Stepwise mutation of a minibinder against dihydroneopterin aldolase

Target, dihydroneopterin aldolase from Bacteroidota: MLTVHLKAIRCIAHHGIFTEEKILGNEYEVDIYIQCTTKTGIIQHLSETIDYATVYQLLQERMKKPTPLLETIASDFSYMILQHFPLANSIRFSIHKMHPPIEGLVGQVGVIFELDRSQLNH

Starting minibinder: GRSIRQILAILYSMKRFFGRQVQASYREIRRLGWHSRAAAGHRSLLRAYQESHRKAKALIAEYEAKLAAQ

Folding the sequences together gives this model.
């Protein structure tokens, strides 16, 4: 059993429901954990694992599309990853807004979404 | 809806945040080397933070004018 992970990915994107977020953008931190099935023995070829460079490229593309809810990003990205990588059995996706536009709040807000291949409709 | 004062409070907070991120990015790029491959991602973030900071200043000015017109 192999878990491929992308940890503490920092990026600027224009998600959210408030006008100032859409105009100014926000800083996000993303963590992605993909559990996959591997054959017996030593893993030697990229086709036997999840290419984290491709996962990062897909994330960058998803983050360019402004989206009101982080829950939507977390869920639709997770479905896309399981559909794109047949080897992937499950994904845990975490996204946090590093400076939420909430007066008085000290900290970060975000969502964690988990998806197992058994939950796919197709 | 949110009042002009509520929006300004958030905009000031966001401007301060982006300003801090600009300074943090400068320090990190200096540490890694201004033109090094290791600093490339930080240079990209720096440009984004600078743009957000500039936009926040402009948006603050717009909302301050709206408040003064009330």
């Amino acid at each position: 059993m192999l878990t491929v992970h992308l940890k503490a990915i920092r990026c600027i994107a224009h998600h959210g429901i408030f006008t100032e977020e859409k105009i100014l953008g926000n800083e996000y931190e993303v963590d992605i954990y993909i559990q996959c099935t591997t054959k017996t023995g030593i893993i030697q070829h990229l086709s036997e694992t999840i290419d984290y460079a491709t996962v990062y490229q897909l994330l960058q593309e998803r983050m360019k599309k402004p989206t009101p809810l982080l829950e939507t990003i977390a869920s639709d990205f997770s479905y896309m990853i399981l559909q794109h990588f047949p080897l992937a059995n499950s994904i845990r996706f975490s996204i946090h807004k590093m400076h939420p536009p909430i007066e008085g709040l000290v900290g970060q807000v975000g969502v964690i979404f988990e998806l197992d291949r058994s939950q796919l409709n197709h | 809806g949110r009042s002009i004062r509520q929006i300004l409070a958030i905009l000031y907070s966001m401007k301060r945040f982006f300003g801090r991120q600009v300074q943090a990015s400068y320090r990190e790029i200096r540490r890694l080397g201004w033109h090094s491959r290791a600093a490339a991602g930080h240079r990209s973030l720096l440009r984004a933070y600078q743009e957000s900071h500039r936009k926040a200043k402009a948006l603050i000015a717009e909302y301050e004018a709206k408040l003064a017109a009330q």

All structures and binding effects described here were computed rather than measured, and however plausible, they remain predictions.

1. Arg20Tyr replaced an arginine on the binder's first helix that only grazed target His99. The variant ranked about level with the starting design, which remained the incumbent. Tyrosine made no lasting contact with the target, suggesting that this position contributed little.

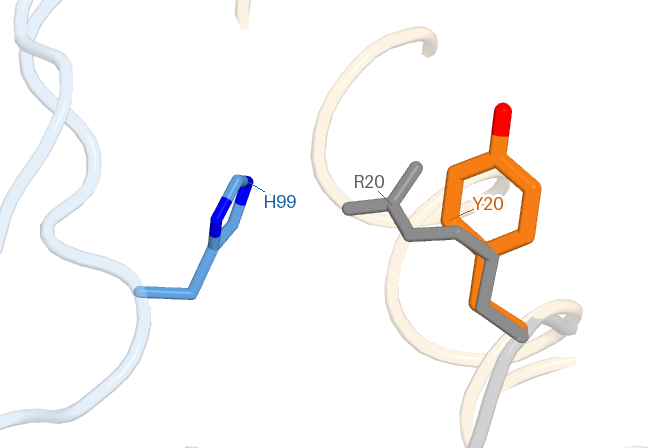
Arg20Tyr near target His99, with the old side chain in gray, the new one in orange and the target residue in blue. Dashes in these pictures mark polar contacts in a single prediction; the description keeps to bonds found in a majority of the models.

2. Ile10Met altered a first-helix residue that rested against target Glu20 and Pro101. The ranking was essentially unchanged. Methionine kept the same partners, so its flexible chain apparently could stand in for isoleucine without adding anything.

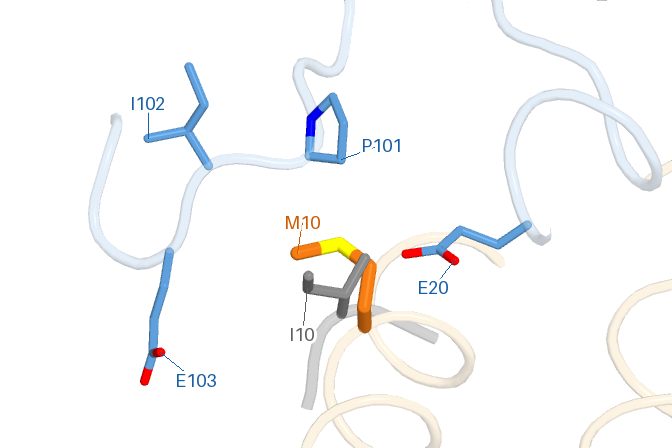
Ile10Met with target Glu20, Pro101, Ile102 and Glu103.

3. Tyr49Ala removed a second-helix ring that lay against target Ile12 and Glu27 and hydrogen-bonded to the latter. The design came out about even with the incumbent. Alanine only brushed Ile12, while binder Leu45 gained contact with target Cys11. Despite its contacts, the tyrosine seemed to offer little net benefit.

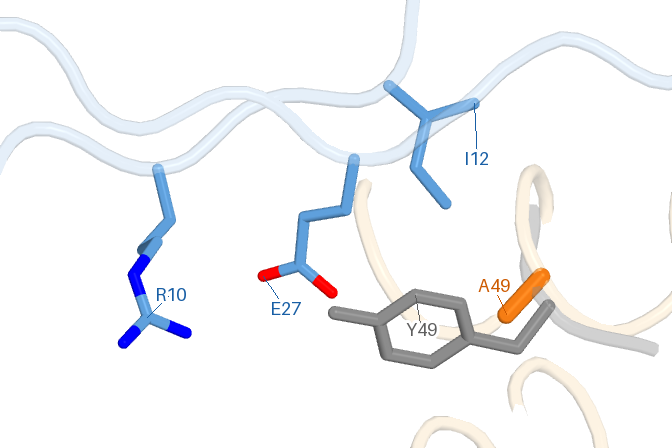
Tyr49Ala with target Arg10, Ile12 and Glu27.

4. Arg2Pro changed a binder loop residue that touched target Phe18 and formed a salt bridge with target Glu20. No real change in binding was predicted. Proline lost the bridge and scarcely reached Phe18, and Glu20 traded binder Ile10 and Met14 for Ile7 and a hydrogen-bonding Tyr63. These new partners may have offset the loss.

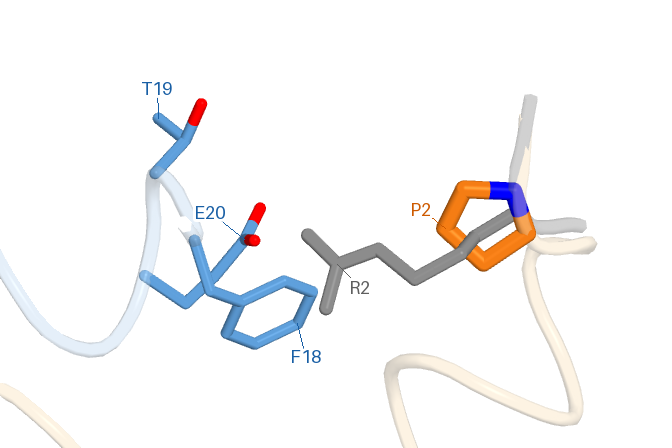
Arg2Pro beside target Phe18, Thr19 and Glu20.

5. Phe17Gln put an amide in place of a first-helix ring that contacted target Glu27 and His99. It ranked much the same as the incumbent. Glutamine touched His99 and hydrogen-bonded to it, but binder Ser13 stopped bonding to that histidine, so the polar gains and losses probably cancelled.

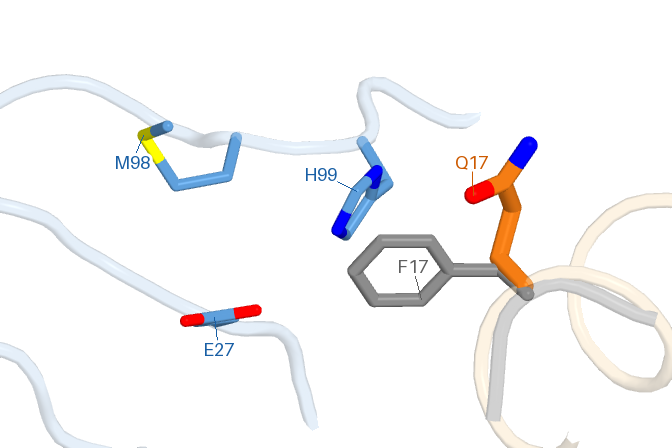
Phe17Gln with target Glu27, Met98 and His99.

6. Phe17Trp enlarged the same ring beside target Glu27 and His99. This variant came out ahead in the prediction and became the incumbent. Tryptophan lay against target Met98 and His99, although binder Gln21 lost its hydrogen bond to Glu27. Since phenylalanine and glutamine had been interchangeable, the gain likely came from the broader indole reaching Met98.

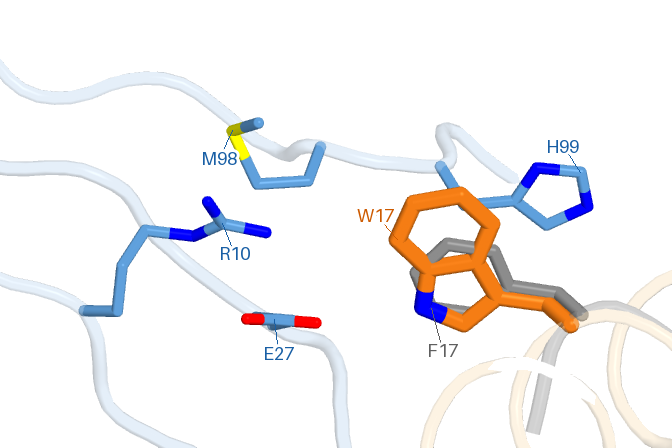
Phe17Trp among target Arg10, Glu27, Met98 and His99.

7. Leu45Phe changed a second-helix leucine in glancing contact with target Arg10, Cys11 and Ile12. The ranking held steady, and leucine stayed. The ring settled against Arg10 and Ile12, while binder Tyr49 lost its packing with target Glu27, and target Glu20 switched from binder Ile10 and Met14 to Ile7 and Leu11. Contact appeared to be redistributed without being improved.

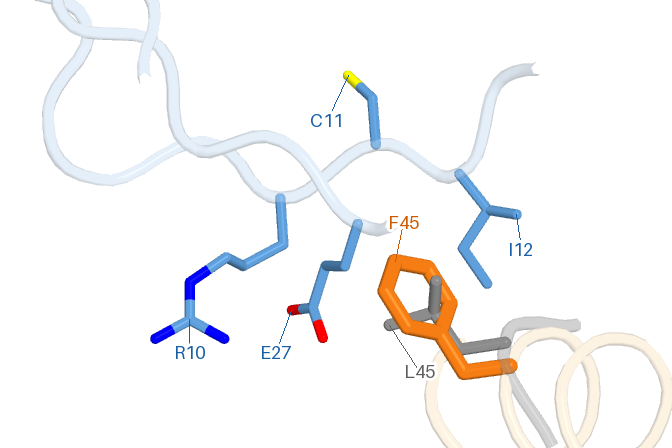
Leu45Phe with target Arg10, Cys11, Ile12 and Glu27.

8. Ser13Ala took the hydroxyl from a first-helix serine that hydrogen-bonded to target His99 through both side chain and backbone. The mutation was predicted to weaken binding and was dropped. Alanine kept only a faint contact with His99, which suggested that the serine's hydrogen bonding helped hold this target loop.

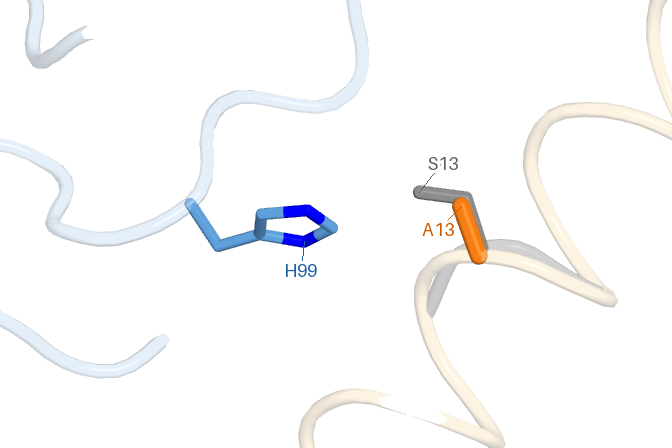
Ser13Ala next to target His99.

9. Met14Gln exchanged a first-helix methionine, which leaned on target Glu20 and Leu24, for a polar residue of similar length. It ranked higher and joined Trp17 in the incumbent. Glutamine fitted against target Leu24 and Pro101 and hydrogen-bonded to the backbone and side chain of target His99. Meanwhile, Glu20 left binder Arg2 and Ile10 for Ile7, Leu11 and a hydrogen bond with Tyr63. The amide probably helped by satisfying polar groups on the target loop that methionine could not.

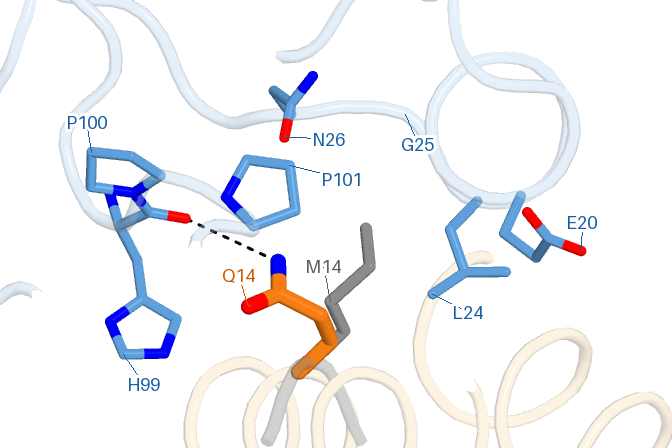
Met14Gln amid target Glu20, Leu24, Asn26, His99 and Pro101.

10. Ser52Pro replaced a second-helix serine that hydrogen-bonded to the backbone of target Leu24. The variant ranked worse. Proline lost that bond and only skimmed target Ile12 and Leu24, and binder Ala48 parted from Ile12. Target Glu20 also reverted from binder Ile7 and Leu11 to Arg2 and Ile10. Proline cannot donate a hydrogen bond and may also have strained the helix.

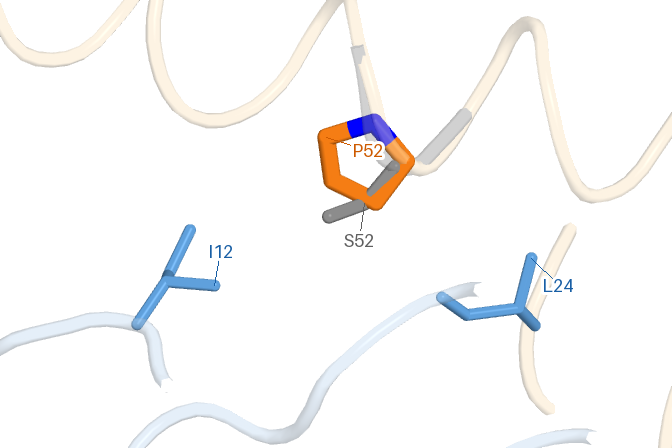
Ser52Pro with target Ile12 and Leu24.

11. Gln21Met altered a first-helix residue that by then hardly reached target Glu27. The prediction showed no clear difference, so glutamine was retained. Methionine's contact with Glu27 was just as marginal, as might be expected at the rim of the interface.

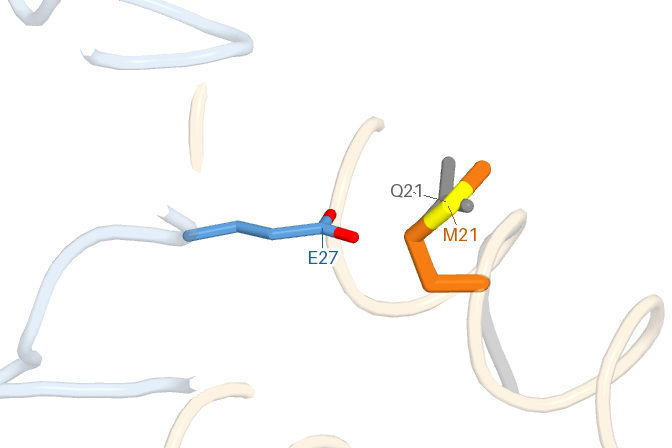
Gln21Met near target Glu27.

12. Ala9Tyr added a ring where a first-helix alanine lightly touched target Glu103. It ranked alongside the incumbent and was not adopted. Tyrosine made fuller contact with Glu103, but covering a flexible, charged side chain was presumably worth little.

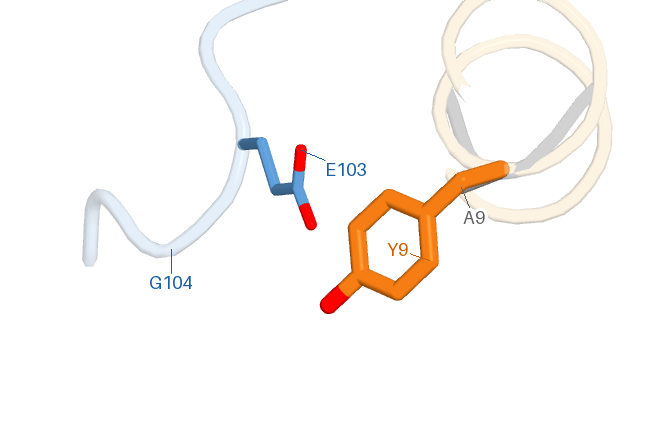
Ala9Tyr beside target Glu103 and Gly104.

13. Leu45Phe recurred, now with Gln14 present and the leucine resting against target Arg10. It again ranked about the same and was set aside. Phenylalanine spanned target Arg10, Cys11 and Ile12, but binder Ala48 lost Ile12. The ring may simply have taken over surface that a neighbor already covered.

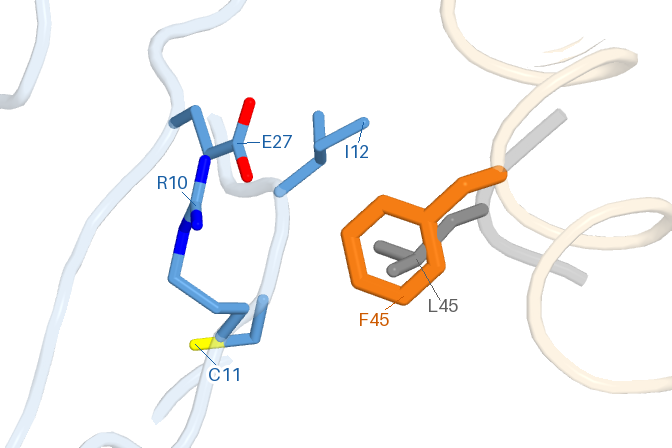
Leu45Phe alongside target Arg10, Cys11, Ile12 and Glu27.

14. Ala48Phe enlarged a second-helix alanine that sat against target Ile12. The design came out behind in the prediction. The ring reached target Ile12 and Gly25, and binder Leu45 replaced Tyr49 against Ile12. However, binder Gln14 lost its bond to the target His99 backbone, and binder Trp17 lost target Met98. The added bulk likely nudged the binder away from that loop.

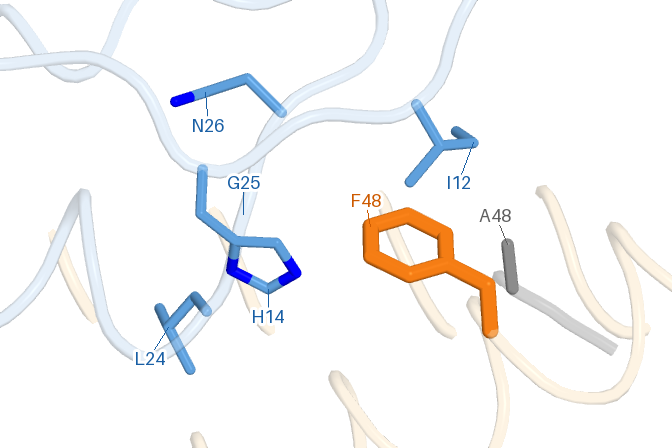
Ala48Phe among target Ile12, His14, Leu24, Gly25 and Asn26.

15. Ile7Asn placed a small polar side chain where a first-helix isoleucine contacted target Glu20. It ranked lower. Asparagine found no stable partner on the target, and Glu20 returned to binder Arg2 and Ile10, giving up its bond to Tyr63. Binder Ile10 also reached target Glu103, while Gln14 lost target Pro101 and the His99 backbone bond. Isoleucine's nonpolar bulk seemed to support the arrangement that positioned Gln14.

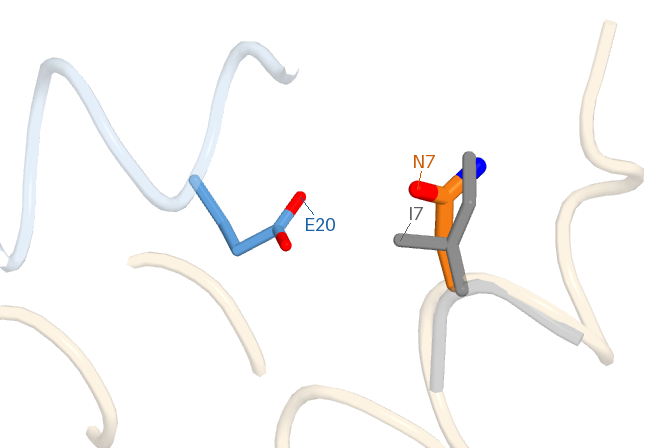
Ile7Asn next to target Glu20.

16. Ile10Leu moved the branch point of the binder side chain lying against target Pro101. Weaker binding was predicted. Leucine still touched Pro101, but binder Gln14 lost both that proline and its bond to the target His99 backbone, while binder Arg2 replaced Ile7 at target Glu20. Leucine's shape may have disturbed the neighboring glutamine. The tolerated methionine of step 2 was more flexible and had been tried before Gln14 was present.

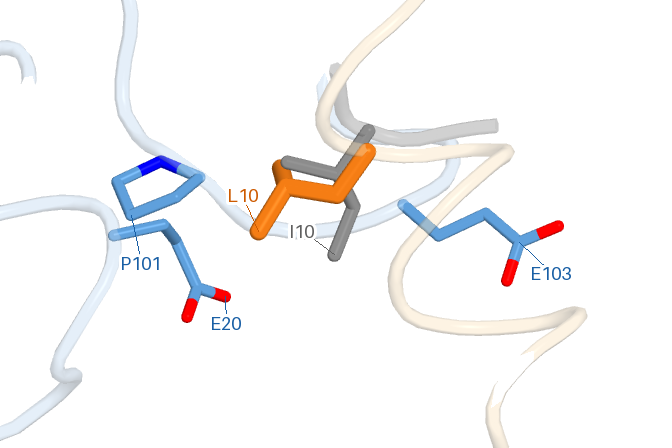
Ile10Leu with target Glu20, Pro101 and Glu103.

17. Ile10Trp put a large aromatic group in place of the same isoleucine beside target Pro101. This too ranked worse than the incumbent. Tryptophan spread across target Glu20, Glu21, Leu24 and Pro101, and Glu20 regained binder Arg2 but lost Leu11. Binder Gln14 now pressed against target His99, yet lost its bond to that backbone and its contact with Pro101. The wider footprint apparently did not repay the disturbance to Gln14.

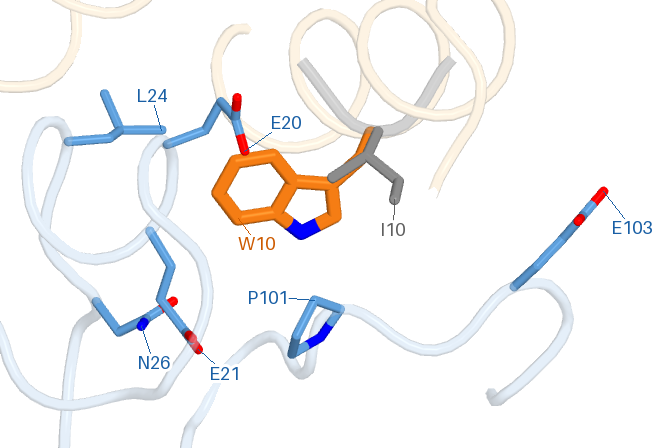
Ile10Trp amid target Glu20, Glu21, Leu24 and Pro101.

18. Leu45Arg introduced a positive charge where the binder's leucine touched target Arg10. The variant came out behind in the prediction. Arginine held no persistent target contact, although binder Trp17 picked up target Glu27. As leucine and phenylalanine were both accepted here, repulsion from Arg10 and the loss of nonpolar contact were plausible causes.

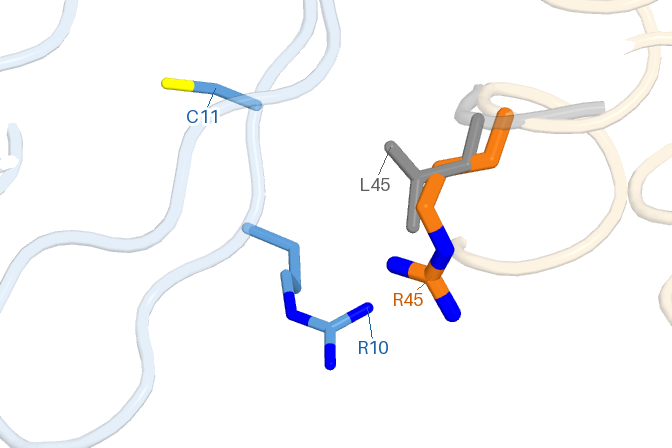
Leu45Arg near target Arg10 and Cys11.

19. Tyr49Arg introduced a positive charge where the binder's tyrosine touched target Ile12 and Glu27 and hydrogen-bonded to the latter. The mutation was predicted to strengthen binding greatly, and the variant became the incumbent. Arginine kept the Ile12 contact and formed a salt bridge with Glu27, despite the like charge of target Arg10 nearby. Binder Trp17 gained Glu27 and binder Phe18 gained target Ile12 and Asn26, while binder Ala56 lost target Leu24. Because alanine had made no difference in step 3, the benefit probably came from the charge pair and the closer packing around it, rather than from removing the ring.

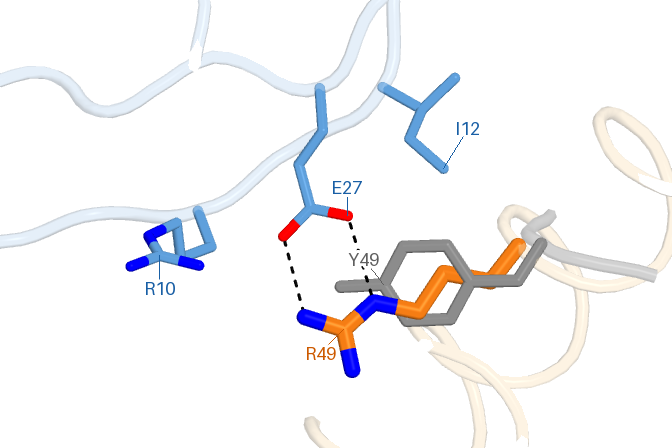
Tyr49Arg with target Arg10, Ile12 and Glu27.

The best design overall carried Met14Gln, Phe17Trp and Tyr49Arg. It ranked far higher than the start, and its interface was predicted with confidence.

Final minibinder: GRSIRQILAILYSQKRWFGRQVQASYREIRRLGWHSRAAAGHRSLLRARQESHRKAKALIAEYEAKLAAQ

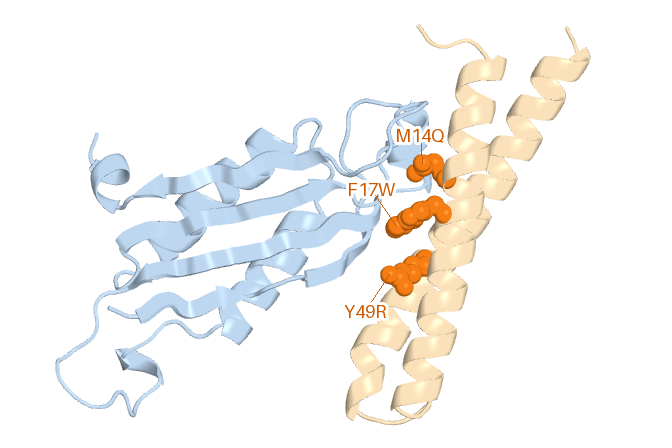
The whole final complex, with the target in pale blue, the binder in pale orange and the side chains that differ from the start as orange spheres.

Against this target, the predictions favored a binder that engaged both the loop from Met98 to Pro101 and the strand residues Ile12 and Glu27. At the loop, they preferred a small hydrogen-bonding serine at binder position 13, a glutamine at 14 able to reach the His99 backbone, and a broad tryptophan ring at 17. At the strands, they preferred arginine at 49, which could lie along Ile12 while pairing with Glu27. In support, they favored isoleucine at binder positions 7 and 10, a small residue at 48, and a serine at 52 bonded to the backbone of target Leu24. Binder Leu11, Phe18, Lys55, Leu59 and Tyr63 also lined the modelled interface but were never varied.

The predictions disfavored removing the hydroxyl at binder position 13, and placing asparagine at 7, leucine or tryptophan at 10, arginine at 45, phenylalanine at 48 or proline at 52. Extra contact alone was not reliably rewarded, and every variant that lost the bond between binder Gln14 and the target His99 backbone ranked lower.